The target was DNA polymerase V from Pseudescherichia, possibly a single domain of it.

Target sequence: MAKYSDIGAAFAAAVKPDPKRGFIVTTADFLQQLETRHHHWSPEQANRWIARYQTYFRDYTPHEGDERCYFMIGMGRIM

Starting binder sequence: SNLEDLAKPLGARVTPKEVASSLELYVANPSKDPGVRNFAITLAIDGYKNGKLSKKQMDRFVKKIQ

Structure prediction before any mutation:
């Protein structure tokens, strides 16, 4: 089983700046960082993990599907 | 706050413009959440440590955030 710190590190590496929302994470970028750490997750696993453990991030995706976008609350305007 | 674990690697990764812009967004509409405030302070400090902010910029942001 992968170490919890590896998963958190993958998430931290996926955080990027956004002009409107402060800091964001996409499901795709998180999955890519997990892949580099030898974790081969599904989009559903990634989205479930973010929802469970990253409570400062909120889903702002304007469409259905498992390719999601999340922003860090409190770091910018909420659109 | 575990948000500090996000701020430190960001300070190394972001451009000077990105870190300054993100902190300006925060100070224009600051969160009441102390975890987010600590994230912003950590980002300012680590932005300076990684050459993304001048000391003057860092001091100004930290003063505004605190």
């Amino acid at each position: 089983m992968a170490k919890y710190s590896d998963i958190g590190a993958a998430f931290a590496a996926a955080v990027k700046p956004d002009p409107k929302r402060g800091f964001i994470v996409t499901t795709a970028d998180f999955l890519q960082q997990l892949e580099t750490r030898h974790h081969h997750w599904s989009p559903e696993q990634a989205n479930r993990w973010i929802a469970r453990y990253q409570t400062y991030f909120r889903d702002y995706t304007p469409h259905e599907g498992d390719e999601r976008c999340y922003f860090m609350i409190g770091m910018g305007r909420i659109m | 706050s575990n948000l500090e674990d996000l701020a430190k690697p960001l300070g190394a990764r972001v451009t000077p413009k990105e870190v300054a812009s993100s902190l300006e967004l925060y100070v224009a509409n600051p969160s009441k959440d102390p975890g987010v405030r600590n994230f912003a302070i950590t980002l300012a400090i680590d932005g300076y440590k990684n050459g993304k902010l001048s000391k003057k910029q860092m001091d100004r942001f930290v003063k505004k955030i605190q």

All structures and binding outcomes described here were predicted by computation, and none came from an experiment.

The first variant carried P9A in the binder's first helix, and predicted affinity rose. Proline had only grazed target A12, and alanine did the same. Elsewhere, binder L3 reached target M72 and binder R13 added a hydrogen bond to the backbone of target A13, while binder L6 left target F11. Proline lacks the backbone NH that a helix uses for hydrogen bonding, so alanine may have helped by making the helix more regular. This variant became the working design.

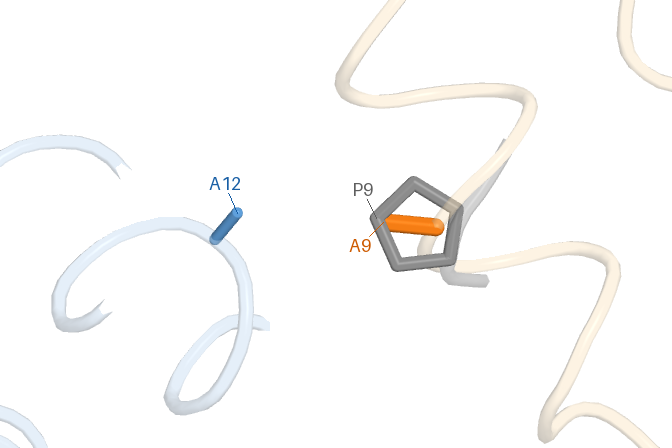
Binder P9A beside target A12, with the old side chain in gray, the new one in orange and target residues in blue. The close-ups each come from a single predicted structure, whose polar contacts are dashed; the text counts only contacts that most of the models share.

With N29D, in the loop after the binder's second helix, predicted affinity fell sharply. Asparagine had lightly brushed target G74, and the aspartate variant could not be placed reliably on the target. A negative charge may have been costly near the target's backbone carbonyls, but there were no dependable new contacts to test that idea. The substitution was dropped.

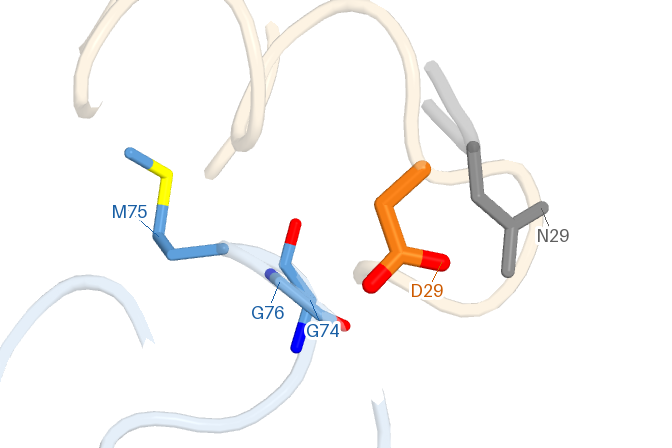
Binder N29D near target G74, M75 and G76, with the variant overlaid on the earlier design's pose.

G35D in the third helix and D59E in the fourth together ranked better. Glycine had hardly reached target Y56, whereas aspartate lay against it and formed a hydrogen bond, taking over from binder D33. Binder L25 and N29 also picked up target G76 and I78, respectively, although binder R13 lost its bond to target A13. Position 59 stayed clear of the target. A carboxylate suits a tyrosine hydroxyl, making D35 the likelier contributor, but neither substitution was tried alone. Both entered the working design.

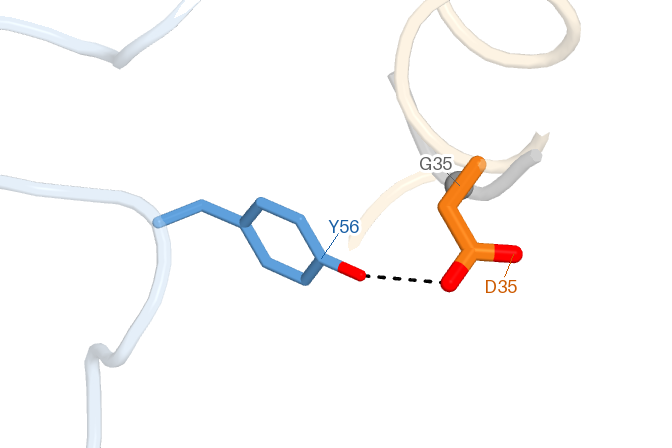
Binder G35D beside target Y56.

Pairing N2D with F39K brought a large decrease in predicted affinity. Binder N2, in the first helix, had made no lasting contact, but F39, in the third, had rested against target F23, M72 and M75. The variant had no trustworthy pose. Putting a charged lysine into that hydrophobic cluster was the probable cause, though N2D could not be excluded. Neither was kept.

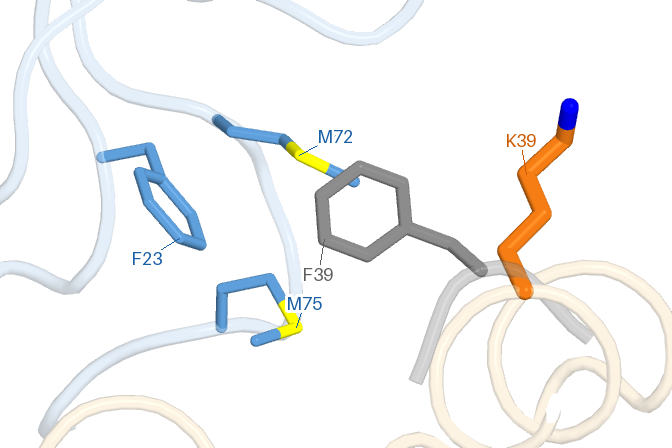
Binder F39K among target F23, M72 and M75, with the variant overlaid on the earlier design's pose.

The variant with L10F and V36A ranked far worse and was discarded. In the first helix, binder L10 had fitted against target V15 and F23, and in the third, V36 had met target Y56, G74 and M75. The new binding position was uncertain. Phenylalanine may have crowded one site, or alanine may have left a gap at the other.

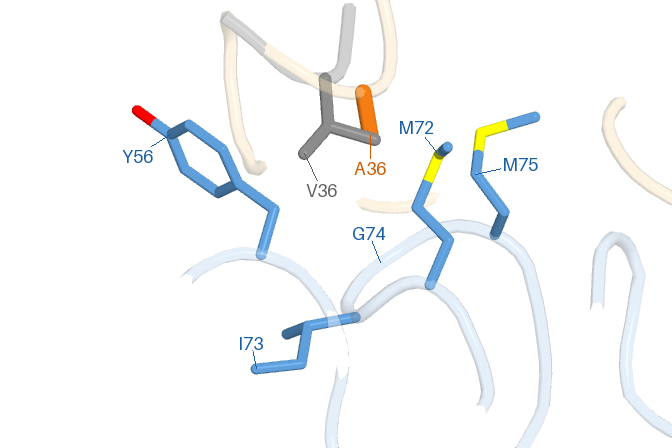
Binder V36A with target Y56 and M72 through M75.

Predicted affinity fell steeply when the binder's loop received N29V and S31I. Position 29 traded target I78 for G76, and isoleucine only skimmed target G74 and G76, where serine had sat against G74. Despite some gains elsewhere, binder L25 lost target G76 and R77, and binder D35 no longer lay against target Y56. Side chains that branch close to the backbone may have distorted the loop. The working design kept N29 and S31.

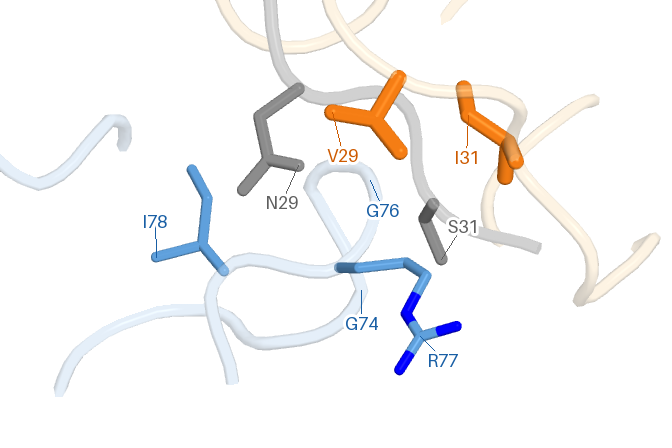
Binder N29V and S31I near target G74, G76, R77 and I78.

Next came L25F in the second helix and L43A in the third, and predicted affinity decreased greatly. Leucine 25 had touched target G76 and R77, but phenylalanine met target K20, R21, G22 and F71 in a shifted pose. Alanine 43 fell short of target F23, which leucine had reached. New backbone hydrogen bonds from binder R13 and S22 apparently did not offset this, or the loss of binder contacts with target M72, M75 and I78. The pair was set aside.

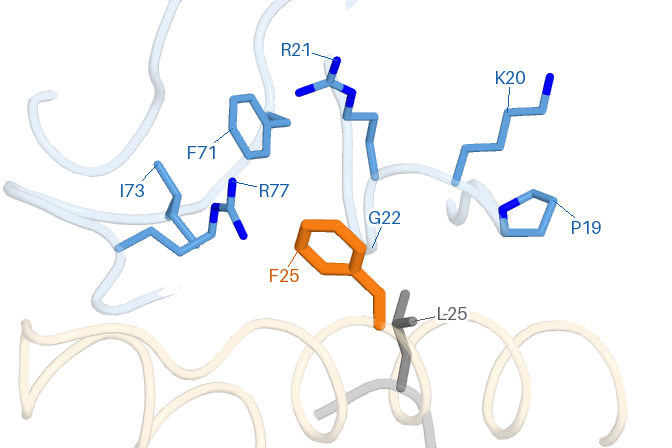
Binder L25F with target P19 through G22, F71, I73 and R77.

D5I with R13Y, both in the first helix, ranked much worse and was not retained. Binder R13 had hydrogen-bonded to the backbone of target A12 and V15 and leaned on A13. Tyrosine kept none of this, and the binder adopted a different pose. Arginine can donate hydrogen bonds to neighbouring carbonyls in a way tyrosine cannot, which offered a plausible explanation. Position 5 was off the interface before and after, but could also have contributed.

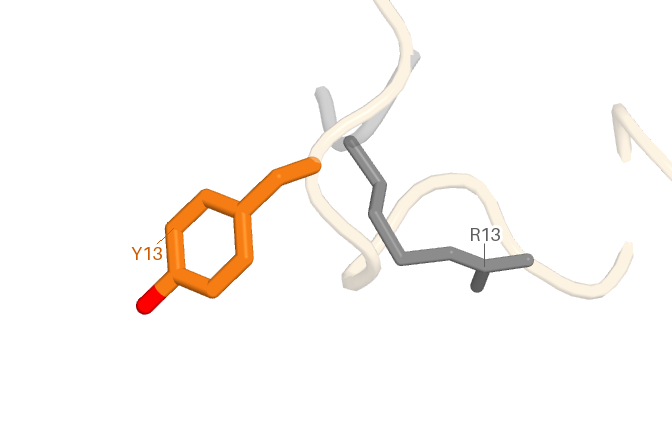
Binder R13Y, with the old binder overlaid on the new pose and no target residue near enough to draw.

A large fall in predicted affinity followed Y26F and L43Q. In the second helix, phenylalanine kept the tyrosine's contact with target M75 and added G74. In the third, glutamine made only glancing contact with target F23, where leucine had been well seated. A polar amide is a poor replacement for leucine beside an aromatic ring, so suspicion fell mainly on L43Q. Both were dropped.

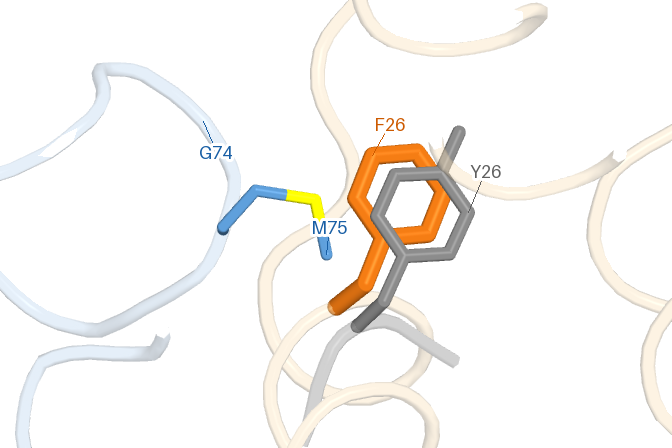
Binder Y26F beside target G74 and M75.

On its own, S22R in the second helix ranked worse. Serine had sat against target F23. Arginine kept that contact, added target G22 and hydrogen-bonded to the backbone of target D18 and P19. However, binder L25, N29 and V36 lost target R77, I78 and M75, respectively. The long side chain seemed to gain its local bonds at the expense of the fit elsewhere, and serine stayed.

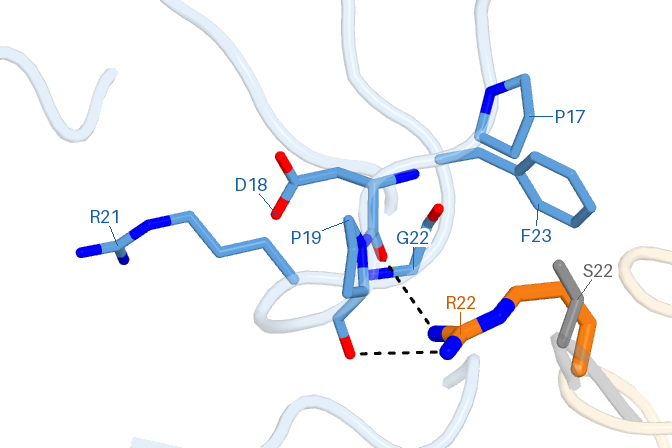
Binder S22R with target P17, D18, P19, R21, G22 and F23.

Predicted affinity decreased with the neighbouring substitutions L25W and Y26V. Tryptophan met target R21, G22 and M75 in place of G76 and R77, while valine held target M75 and added F23. The binder's first helix gained some contacts, but its loop residues N29 and S31 let go of target I78 and G74. The bulky ring may have displaced this end of the binder. The working design was unchanged.

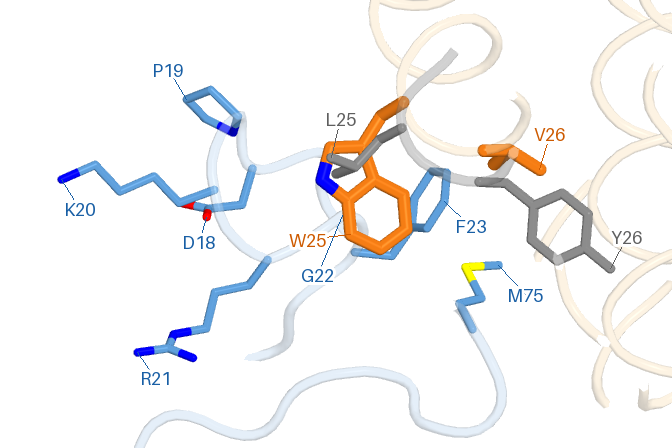
Binder L25W and Y26V with target D18 through F23 and M75.

The single substitution F39L ranked worse. Leucine still touched target M72 and M75 but no longer reached F23, and a new contact between binder D5 and target Y4 did not make up the difference. Hydrophobic character alone was apparently insufficient here, and the broad ring seemed necessary to span the cluster. F39 was retained.

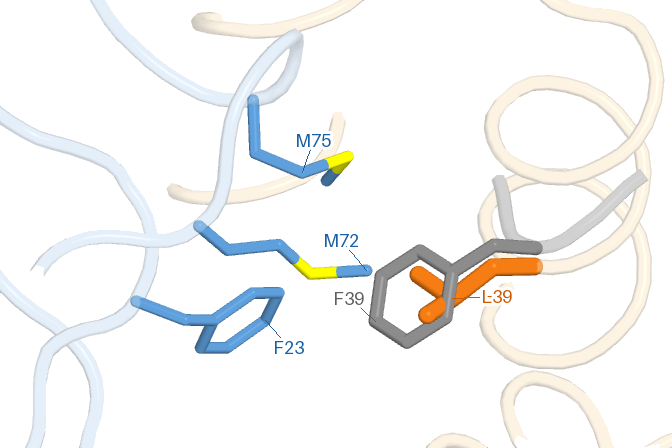
Binder F39L among target F23, M72 and M75.

With D5Y alone, predicted affinity fell a long way. Neither aspartate nor tyrosine held any consistent contact with the target, yet the pose shifted, and binder L25 and N29 lost their hold on target G76, R77 and I78. Local contacts did not explain the result. The substitution was rejected, and it raised the possibility that D5I had mattered in the earlier pair.

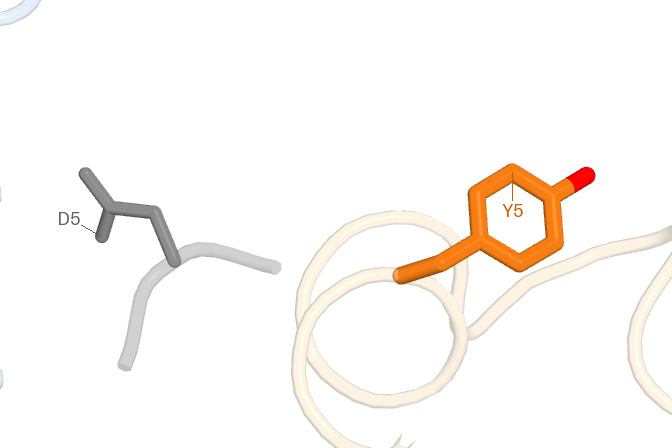
Binder D5Y, with the old binder overlaid on the new pose and no target residue close enough to show.

Combining R13F with F39V ranked far worse. The binder moved to another pose, in which position 13 had lost its backbone bonds to target A12 and V15, and position 39 had left target F23, M72 and M75. Phenylalanine cannot donate side-chain hydrogen bonds, and valine is shorter even than leucine, so either could have been responsible. Neither was carried forward.

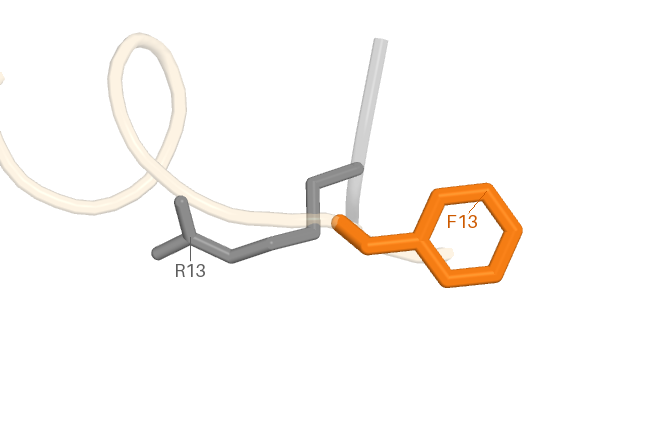
Binder R13F, with the old binder overlaid on the new pose and no target residue within drawing range.

Predicted affinity increased with V14L, in the loop after the first helix, and D46E, in the third helix. Valine had touched target P17, and the longer leucine kept that contact while extending to target F23. Position 46 remained off the interface. Fuller coverage of the hydrophobic surface was the likely benefit, although the pairing left the credit unassigned. Both joined the working design.

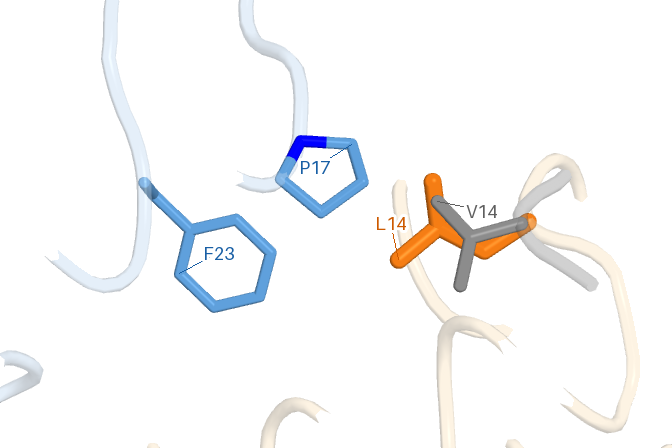
Binder V14L beside target P17 and F23.

Tried by itself, Y26V left predicted affinity essentially level. Valine touched target M75 as tyrosine had. Binder N29 gained target G76 and R77 and a hydrogen bond to the I78 backbone, while binder S31 lost target G74. Position 26 therefore did not appear to need a ring, which pointed toward L25W as the liability in their earlier pairing. With no gain, the working design kept Y26.

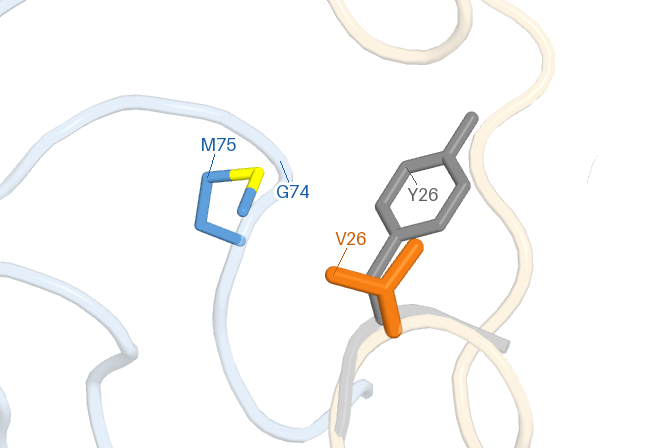
Binder Y26V beside target G74 and M75.

The variant carrying L10K and L25F ranked much worse. Lysine kept the leucine's contact with target V15 but lost F23, and it hydrogen-bonded to the backbone of target A12 and V15, while binder R13 lost those same bonds. Phenylalanine 25 left target G76 and R77 for K20, R21, G22 and M75. Lysine seemed to compete with arginine while giving up hydrophobic contact, though the ring at 25 may have shared the blame. Both were discarded.

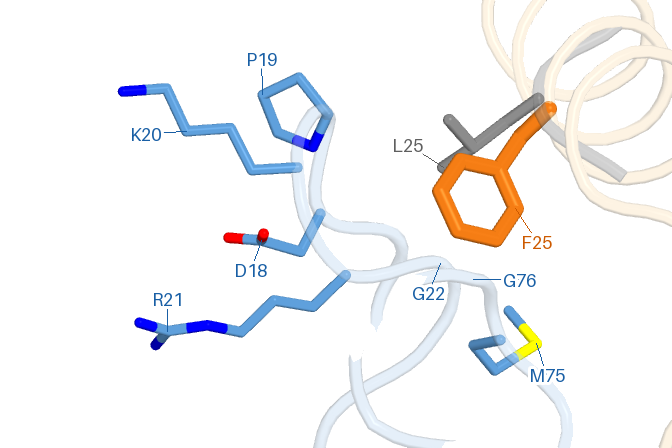
Binder L25F with target D18 through G22, M75 and G76.

The best design overall carried P9A, V14L, G35D, D46E and D59E. It ranked far better than the starting binder, and its interface was predicted with confidence.

Final binder sequence: SNLEDLAKALGARLTPKEVASSLELYVANPSKDPDVRNFAITLAIEGYKNGKLSKKQMERFVKKIQ

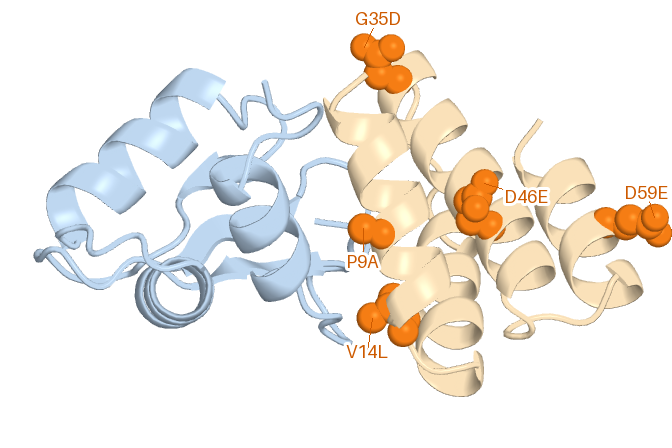
The whole final complex, with the target in pale blue, the binder in pale orange and side chains that differ from the start as orange spheres.

For this target, the predictions favored hydrophobic coverage centred on target F23. Binder F39 bridged it to target M72 and M75, with leucines at binder positions 10, 14 and 43 and a small serine at 22 gathered around it. Binder L3, L6 and V36 extended the coverage toward target Y56 and F57. The favored polar partners were arginine at binder position 13, for the backbone of target A12 and V15, and aspartate at 35, for target Y56. Binder L25, N29 and S31 followed the target loop from G74 to I78, position 26 accepted tyrosine or valine, and alanine was preferred to proline at 9.

The clearest things to avoid, each seen in a single substitution, were leucine in place of the ring at binder position 39, arginine at 22, aspartate at 29 and tyrosine at 5. Paired substitutions argued less firmly against aromatic rings at 13 or 25, branched residues at 29 and 31, and shorter or polar side chains in the hydrophobic cluster. Added hydrogen bonds did not raise predicted affinity when they came at the cost of the existing fit.